# Fitting a minibinder to the ParE toxin

The surface this binder covers is built mostly from helices, with a patch of hydrophobic side chains bordered by charged and polar ones. It belongs to an archaeal ParE, the toxin of the type II toxin-antitoxin system parDE. The binder is a helical miniprotein of 80 residues.

Target sequence: MLLNIMYEIRSIPLFDDVFSKIIPLNKQDDFKRRILKLSENPYAGKPLGYKYLREIKLDKFRVYYMVFDKEVIVLLITVSDKKTQKKTIDFIKQNTHLFKEIVKNINNKGVM

Starting binder sequence: MLEELKEFFTEDEAEVIYNRYLEAVENGIDKTSVLQLILLLKFYAENVKDPKRRKKAKKKVKEWTEELLEMLEKKEEEEQ

In silico complex, binder last:
């Protein structure tokens, strides 16, 4: 039905900082490659109450992201382990408006 | 600001936050940089382990959030 659209993968400092601290160095390249597959299949992750809010499981870790269909962006938000999963999801849901505003401003600067 | 951050966060966390703040100031205060810094502050405050320190950190982050938004508003008014 739709053409195969490639979503742009973007991150924020929160994701970059947590990823670098939590993910073992020897697994970081493999995890980045697996995350980049979201560009072709942004809805591959498990929905977390909203269609646009997803998680993928990479070994014992969870990567959280939002899909923005209009902007054609996947925003990488943060990482957790199993023990902090619920707390992390709650944090993301409480701050959804901030993530949306960030994407709105990126699109205004970077598209044209 | 760095010394205040160390009251609530580890030295490593305080340095990360402070460096992001310096980058935002040096490159000009814009909305994206402010929002990203607010998210970082909120996340680290929520992860403070001691409940009493966590409550104080969250209150301080709320105050810093207001200051950052005031800085952004003032810059936007000056550009008129």
């Amino acid at each position: 039905m739709l053409l195969n659209i490639m979503y742009e993968i973007r991150s924020i400092p929160l994701f970059d900082d947590v990823f670098s601290k939590i993910i073992p160095l020897n697994k970081q390249d493999d995890f980045k490659r697996r995350i980049l597959k979201l560009s072709e299949n942004p809805y591959a992750g498990k929905p977390l109450g909203y269609k646009y809010l997803r998680e993928i499981k990479l070994d014992k870790f969870r990567v959280y992201y939002m899909v923005f269909d209009k902007e054609v962006i996947v925003l990488l938000i943060t990482v957790s382990d199993k023990k902090t999963q619920k707390k992390t999801i709650d944090f993301i849901k409480q701050n959804t408006h901030l993530f949306k505003e960030i994407v709105k401003n990126i699109n205004n600067k970077g598209v044209m | 600001m760095l010394e205040e951050l160390k009251e609530f966060f580890t030295e490593d966390e305080a340095e990360v936050i402070y460096n992001r703040y310096l980058e935002a100031v040096e490159n000009g205060i814009d909305k994206t940089s402010v929002l990203q810094l607010i998210l970082l502050l909120k996340f680290y405050a929520e992860n403070v382990k001691d409940p009493k320190r966590r409550k104080k950190a969250k209150k301080k982050v709320k105050e810093w959030t207001e200051e950052l938004l005031e800085m952004l508003e003032k810059k936007e008014e000056e550009e008129q």

Nothing here was measured in an experiment; all structures and binding effects are computational predictions.

At the start, the binder's third helix supplies most of the interface. Its Leu35, Leu39, Leu40 and Phe43 lie against a patch formed by target Leu14, Val18, Phe91, Leu98, Phe99 and Ile102. Nearby, binder Asp30 and Lys31 form salt bridges with target Lys109 and Glu101, respectively. Each design is made from, and compared with, the best one so far, called the current lead.

## Design 1: Q36D

In the Q36D variant, predicted recognition of the target is improved over the starting design. Binder Gln36, on helix 3, rests against target Pro13 and Ile102, whereas the shorter aspartate touches only Pro13.

Around it, binder Thr32 gains a hydrogen bond to target Asn105, and binder Leu40 and Lys42 reach target Pro13 and Leu98, although binder Leu39 leaves target Asn95. A shorter side chain may let the helix settle more comfortably. Q36D is carried forward.

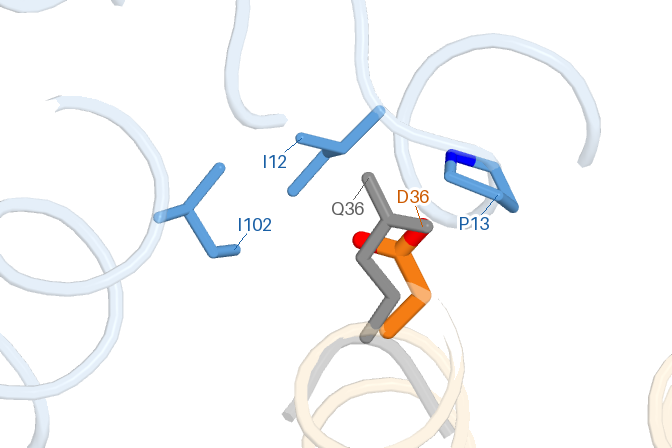
Q36D is shown with target Ile12, Pro13 and Ile102, with the old side chain in gray, the new one in orange and target residues in blue. These views use one predicted model apiece and draw its polar contacts as dashes; the text counts only contacts that most of the models share.

## Design 2: R20E/N47M

The predicted effect of R20E/N47M on binding is favorable. On binder helix 2, position 20 touches target Pro13 as either arginine or glutamate. On helix 3, Asn47 gives up a hydrogen bond to target Lys87, and methionine packs against that residue instead.

Lysine has a long hydrocarbon stem that could suit methionine, but neither mutation is tested alone, so the credit cannot be assigned. The gain comes even though binder Arg54 now sits near the like charge of target Lys87. Both mutations join the current lead.

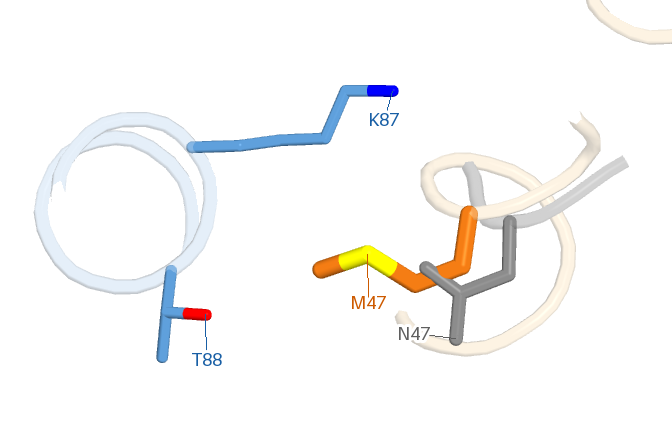
N47M is shown beside target Lys87 and Thr88.

## Design 3: E46A/M47L

For the E46A/M47L variant, the computed affinity holds steady. Binder Glu46 makes a backbone hydrogen bond to target Lys87, which alanine only grazes. Leucine at binder position 47 keeps the packing against Lys87 and adds target Thr84.

Binder Lys42 loses its hydrogen bond to target Asn95, and binder Leu40 leaves target Pro13. Either these contacts matter little or the new packing offsets them. The current lead stays.

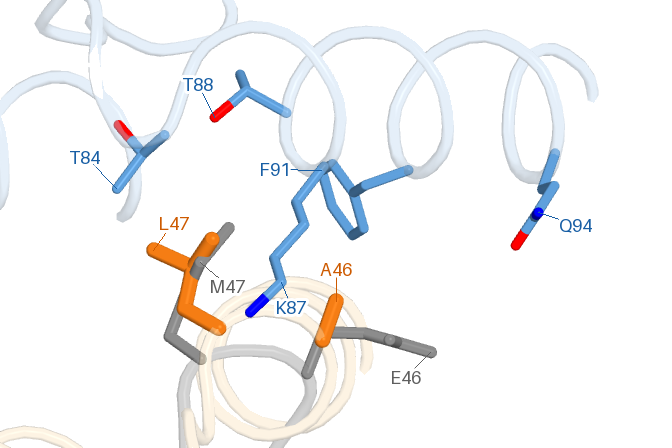
E46A/M47L is shown with target Thr84, Lys87, Thr88, Phe91 and Gln94.

## Design 4: L35V/F43L

The L35V/F43L variant's modelled grip on the target is far looser than before. Both mutations shrink hydrophobic residues on binder helix 3. Position 35 keeps target Ile102 but trades Glu101 for Leu98, while position 43 keeps target Leu14 and Phe91 but no longer reaches Val18. Binder Lys42 also loses target Leu98.

The smaller side chains probably leave the hydrophobic patch underfilled, though their separate costs are unknown. Neither is kept.

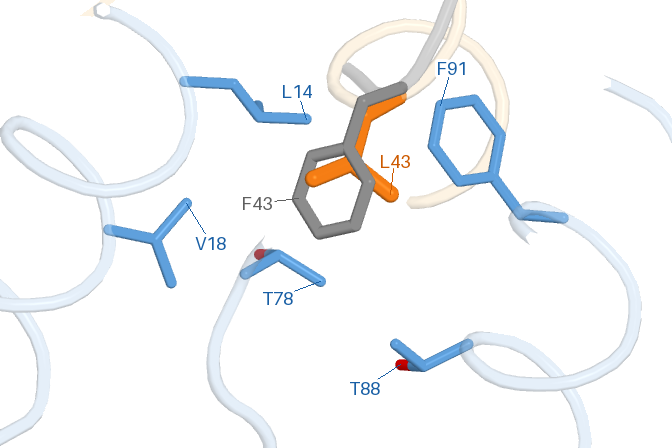
F43L is shown among target Leu14, Val18, Thr78, Thr88 and Phe91.

## Design 5: V16H/D36M

Benchmarked against the current lead, V16H/D36M ranks lower for predicted binding. On binder helix 2, Val16 rests against target Asp17; histidine keeps that contact, adds a hydrogen bond to it and reaches target Pro13. Methionine at binder position 36 extends beyond Pro13 to target Ile12 and Ile102.

However, two contacts that arrived with Q36D disappear: binder Thr32 to target Asn105, and binder Lys42 to target Leu98. A long residue at 36 may unsettle the helix, though His16 could also be responsible. The pair is dropped.

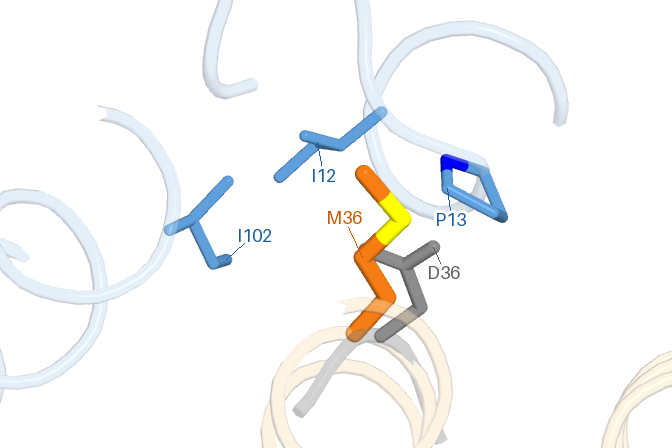
D36M is shown with target Ile12, Pro13 and Ile102.

## Design 6: L35F/Y44L

In the L35F/Y44L variant, predicted recognition is poorer than in the current lead. Phenylalanine at binder position 35 adds target Leu98 to the existing contacts with Glu101 and Ile102. Binder Tyr44 hydrogen-bonds to target Asp17 in the current lead, but leucine has no hydroxyl and finds no lasting partner.

Binder Leu39 regains target Asn95, while binder Lys31, Thr32 and Leu40 lose, respectively, the salt bridge to target Glu101, the hydrogen bond to Asn105 and the packing against Pro13. Crowding by the new ring, loss of the tyrosine, or both could explain the decline. The current lead stands.

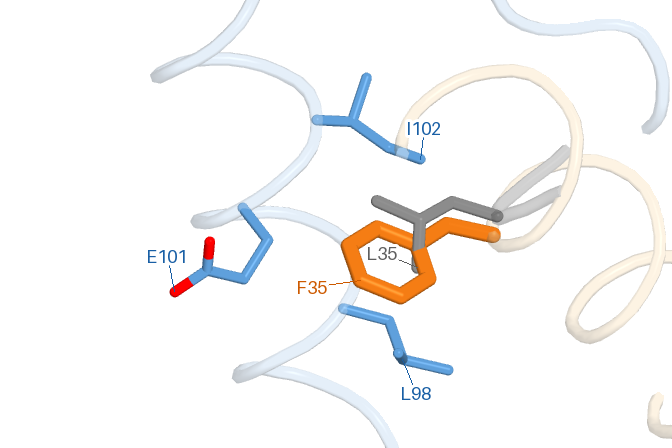
L35F is shown against target Leu98, Glu101 and Ile102.

## Design 7: D12L

For the D12L variant, the predicted affinity declines. Binder position 12, on helix 2, only brushes target Lys21 before and after, so the contacts do not explain the result. Losing a negative charge near that lysine is one possible cause. Asp12 stays.

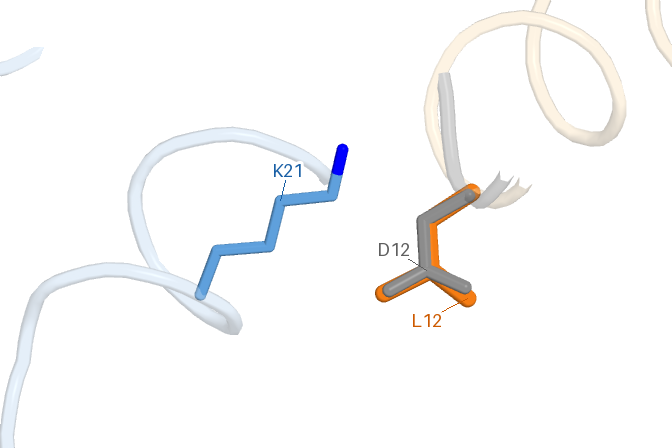
D12L is shown near target Lys21.

## Design 8: E73R

The E73R variant's computed grip is no tighter or looser than before. Position 73 lies on binder helix 4, where neither side chain makes lasting contact with the target. The charge reversal is presumably too remote to matter, and it is not adopted.

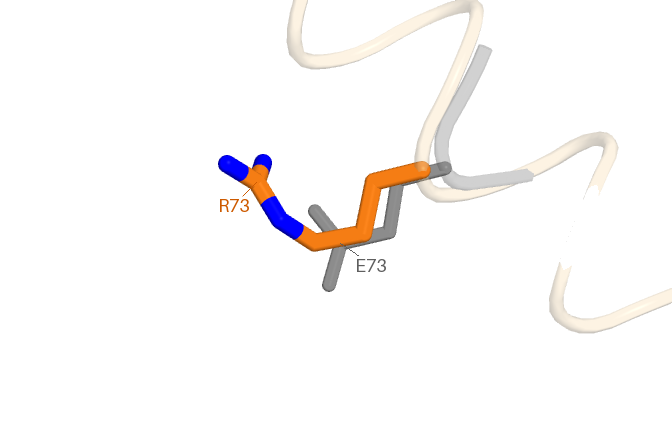
E73R is shown with no target residue close enough to be drawn.

## Design 9: E20D/L39E

Compared with the current lead, E20D/L39E ranks far lower for predicted binding. Beforehand, binder Glu20 touches target Pro13, and binder Leu39 sits against target Leu98 and Phe99. The variant cannot be placed reliably on the target, so its contacts are unknown.

Burying a carboxylate among hydrophobic residues strips away its water without offering a partner, which makes L39E the likelier cause. Both mutations are discarded.

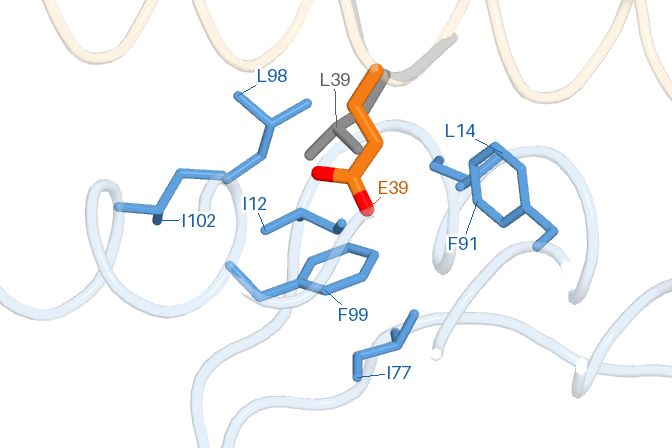
L39E is laid onto the earlier design's pose, among target residues including Leu14, Phe91, Leu98, Phe99 and Ile102.

## Design 10: E20D/F43Y

The computed effect of E20D/F43Y on binding is unfavorable. Shortened to aspartate, binder position 20 scarcely reaches target Pro13. Tyrosine at binder position 43 keeps the contacts with target Leu14, Val18 and Phe91, but brings a hydroxyl into nonpolar surroundings. Either change could carry the cost, and neither is kept.

Because E20D appears here with a smaller penalty, this design also supports the suspicion that L39E drives the large loss in design 9.

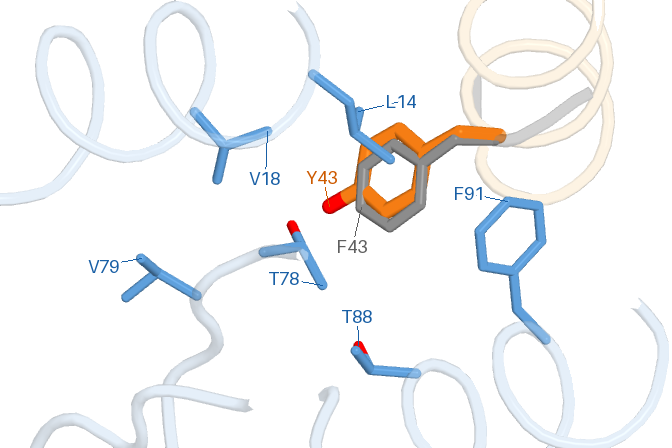
F43Y is shown among target Leu14, Val18, Thr78, Val79, Thr88 and Phe91.

## Design 11: E46S

For the E46S variant, the expected affinity is about unchanged. Binder position 46 loses its backbone hydrogen bond to target Lys87, and serine only skims Lys87 and Phe91. The hydrogen bond from binder Lys42 to target Asn95 also goes. As in design 3, both bonds appear dispensable. The current lead keeps Glu46.

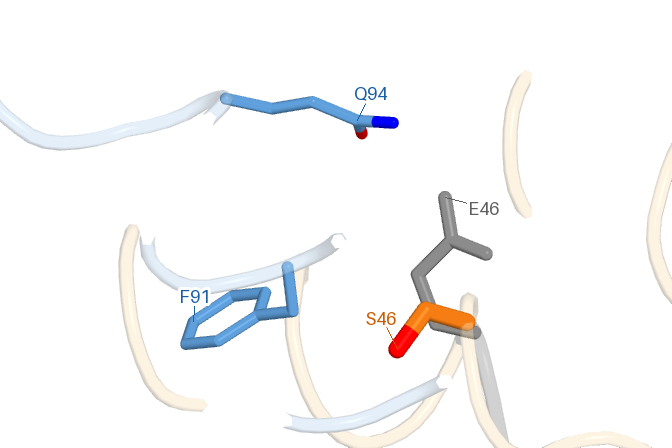
E46S is shown beside target Phe91 and Gln94.

## Design 12: D30T/D36I

The D30T/D36I variant is predicted to hold the target about as tightly as before. In a binder loop, threonine gives up Asp30's salt bridge with target Lys109. Isoleucine at binder position 36 touches only target Pro13, as aspartate does. Binder Leu39 gains target Phe91, while binder Leu40 and Lys42 lose target Pro13 and Leu98.

Unless the two mutations offset each other, position 36 seems to need compactness more than negative charge. The current lead is unchanged.

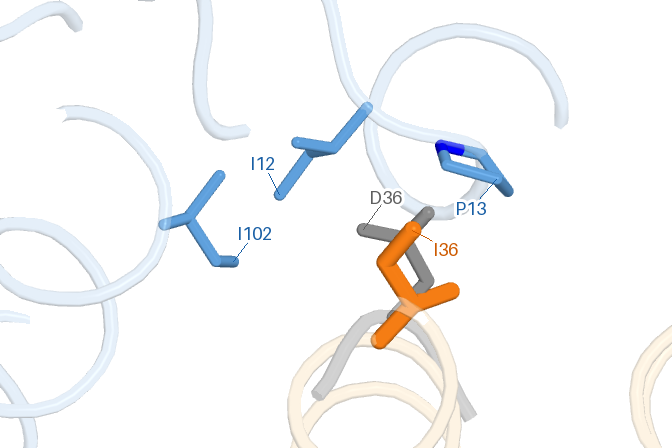
D36I is shown with target Ile12, Pro13 and Ile102.

## Design 13: E13L

Set against the current lead, E13L ranks about equally for predicted binding. On binder helix 2, Glu13 grazes target Lys21, and leucine grazes both Lys21 and Asp17. Binder Val16 and Lys42 lose their packing against target Asp17 and Leu98. This charged rim seems to offer leucine little to bury itself against, and Glu13 stays.

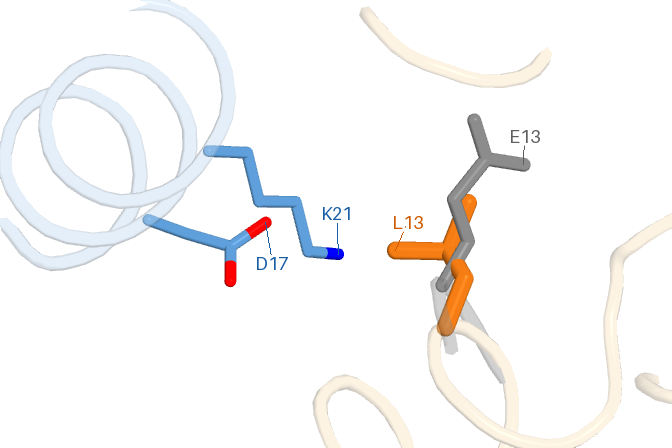
E13L is shown near target Asp17 and Lys21.

## Design 14: E20Q/K31R

In the E20Q/K31R variant, modelled recognition of the target is improved over the current lead. On binder helix 3, arginine preserves Lys31's packing and salt bridge with target Glu101 and also lies against target Asn105. Glutamine at binder position 20 retains only a glancing contact with target Pro13, and binder Asp12 gains a backbone hydrogen bond to target Lys21.

Arginine's broad guanidinium group may cover this polar edge better, although removing the charge at 20 could also help. Both mutations are carried forward.

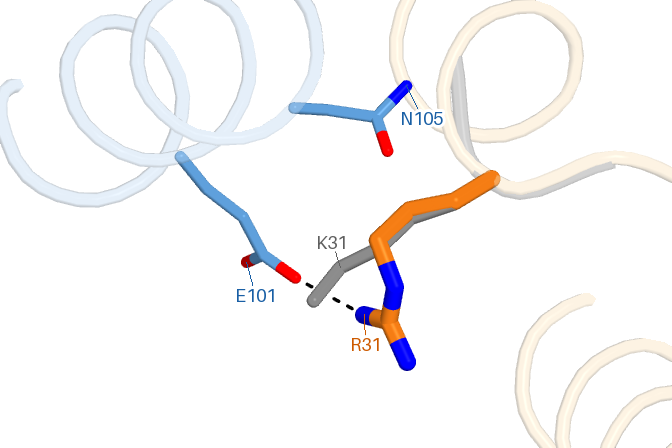
K31R is shown with target Glu101 and Asn105.

## Design 15: D12S/L40M

The predicted effect of D12S/L40M on binding is essentially nil. Serine at binder position 12 keeps the backbone hydrogen bond to target Lys21 and adds another hydrogen bond to it. Binder Leu40 touches target Pro13 and Leu14, but methionine keeps only Pro13. Binder Tyr44 now covers target Leu14 and Val18, perhaps compensating, while binder Lys42 loses target Leu98.

Read alongside D12L, this suggests that polarity at 12 matters more than charge. Neither mutation is adopted.

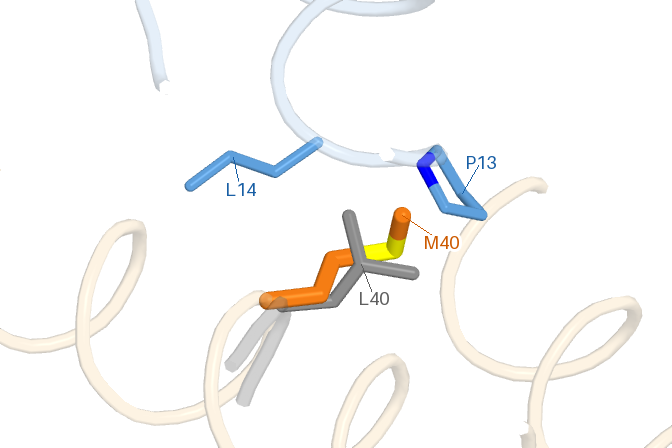
L40M is shown against target Pro13 and Leu14.

## Design 16: V16S/L22I

For the V16S/L22I variant, the computed affinity holds steady. Serine replaces binder Val16's packing against target Asp17 with hydrogen bonds to Asp17 and Lys21. Position 22, also on binder helix 2, has no stable target contact in either form.

Binder Gln20 and Tyr44 gain packing against target Pro13 and Val18, while binder Asp12, Leu40 and Lys42 lose their links to target Lys21, Pro13 and Leu98. The gains and losses may simply cancel. The current lead stays.

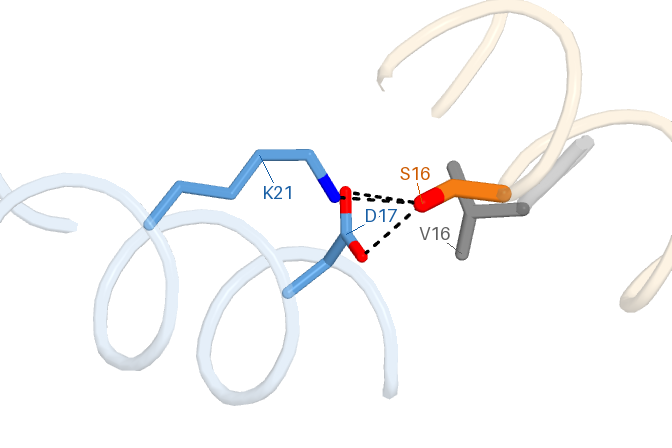
V16S is shown beside target Asp17 and Lys21.

## Design 17: F43V/M47K

The F43V/M47K variant's predicted grip is far looser than before. In the current lead, binder Phe43 nestles among target Leu14, Val18, Thr78 and Phe91, and binder Met47 lies along target Lys87. No trustworthy arrangement of the complex emerges for the variant.

Valine is probably too small to fill the ring's place, and lysine would put a positive charge beside target Lys87. The two effects cannot be separated, and neither mutation is kept.

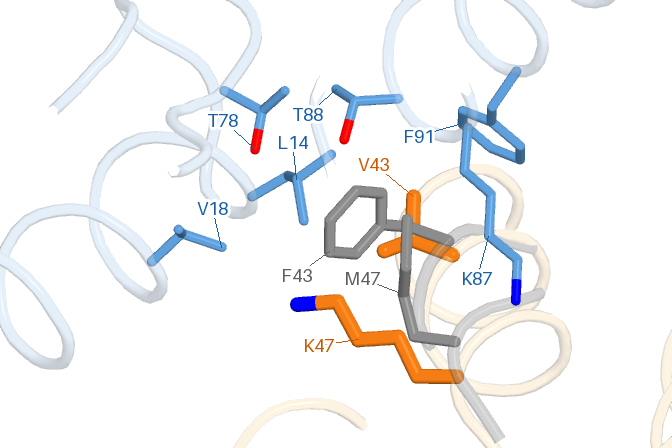
F43V/M47K is shown with target Leu14, Val18, Thr78, Lys87, Thr88 and Phe91.

## The final design

The best design overall is design 14, which differs from the start by R20Q/K31R/Q36D/N47M. Its predicted binding is far better than that of the starting design, and its interface is modelled with confidence.

Final binder sequence: MLEELKEFFTEDEAEVIYNQYLEAVENGIDRTSVLDLILLLKFYAEMVKDPKRRKKAKKKVKEWTEELLEMLEKKEEEEQ

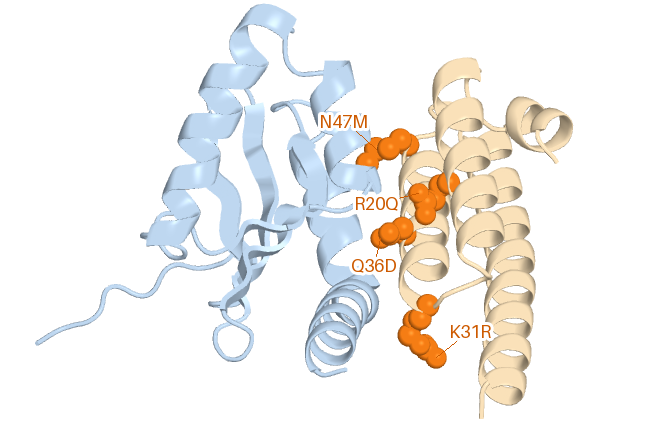
The whole final complex is shown with the target in pale blue, the binder in pale orange and the side chains that differ from the start as orange spheres.

## What this target wants from a binder

The predictions favor a well-fitted hydrophobic face on binder helix 3: leucine at 35 against target Ile102, leucine at 39 against target Leu98 and Phe99, and phenylalanine at 43 among target Leu14, Val18 and Phe91. Every design that alters one of these three fares worse, though always with a second mutation present. Binder position 40 appears to accept leucine or methionine, and position 36 does best with a compact residue such as aspartate.

Around that core, the favored designs carry methionine or leucine at 47 against target Lys87, arginine at 31 (tested only with Gln20) against target Glu101 and Asn105, tyrosine at 44 near target Asp17, and a small polar residue at 12 near target Lys21. The substitutions tried at binder positions 13, 22, 30, 46 and 73 make little predicted difference.

The predictions argue most strongly against a negative charge at 39 or a smaller side chain at 43. They also disfavor leucine at 12 and, more tentatively, a hydroxyl on the ring at 43, resizing 35, a long side chain at 36 and a positive charge at 47.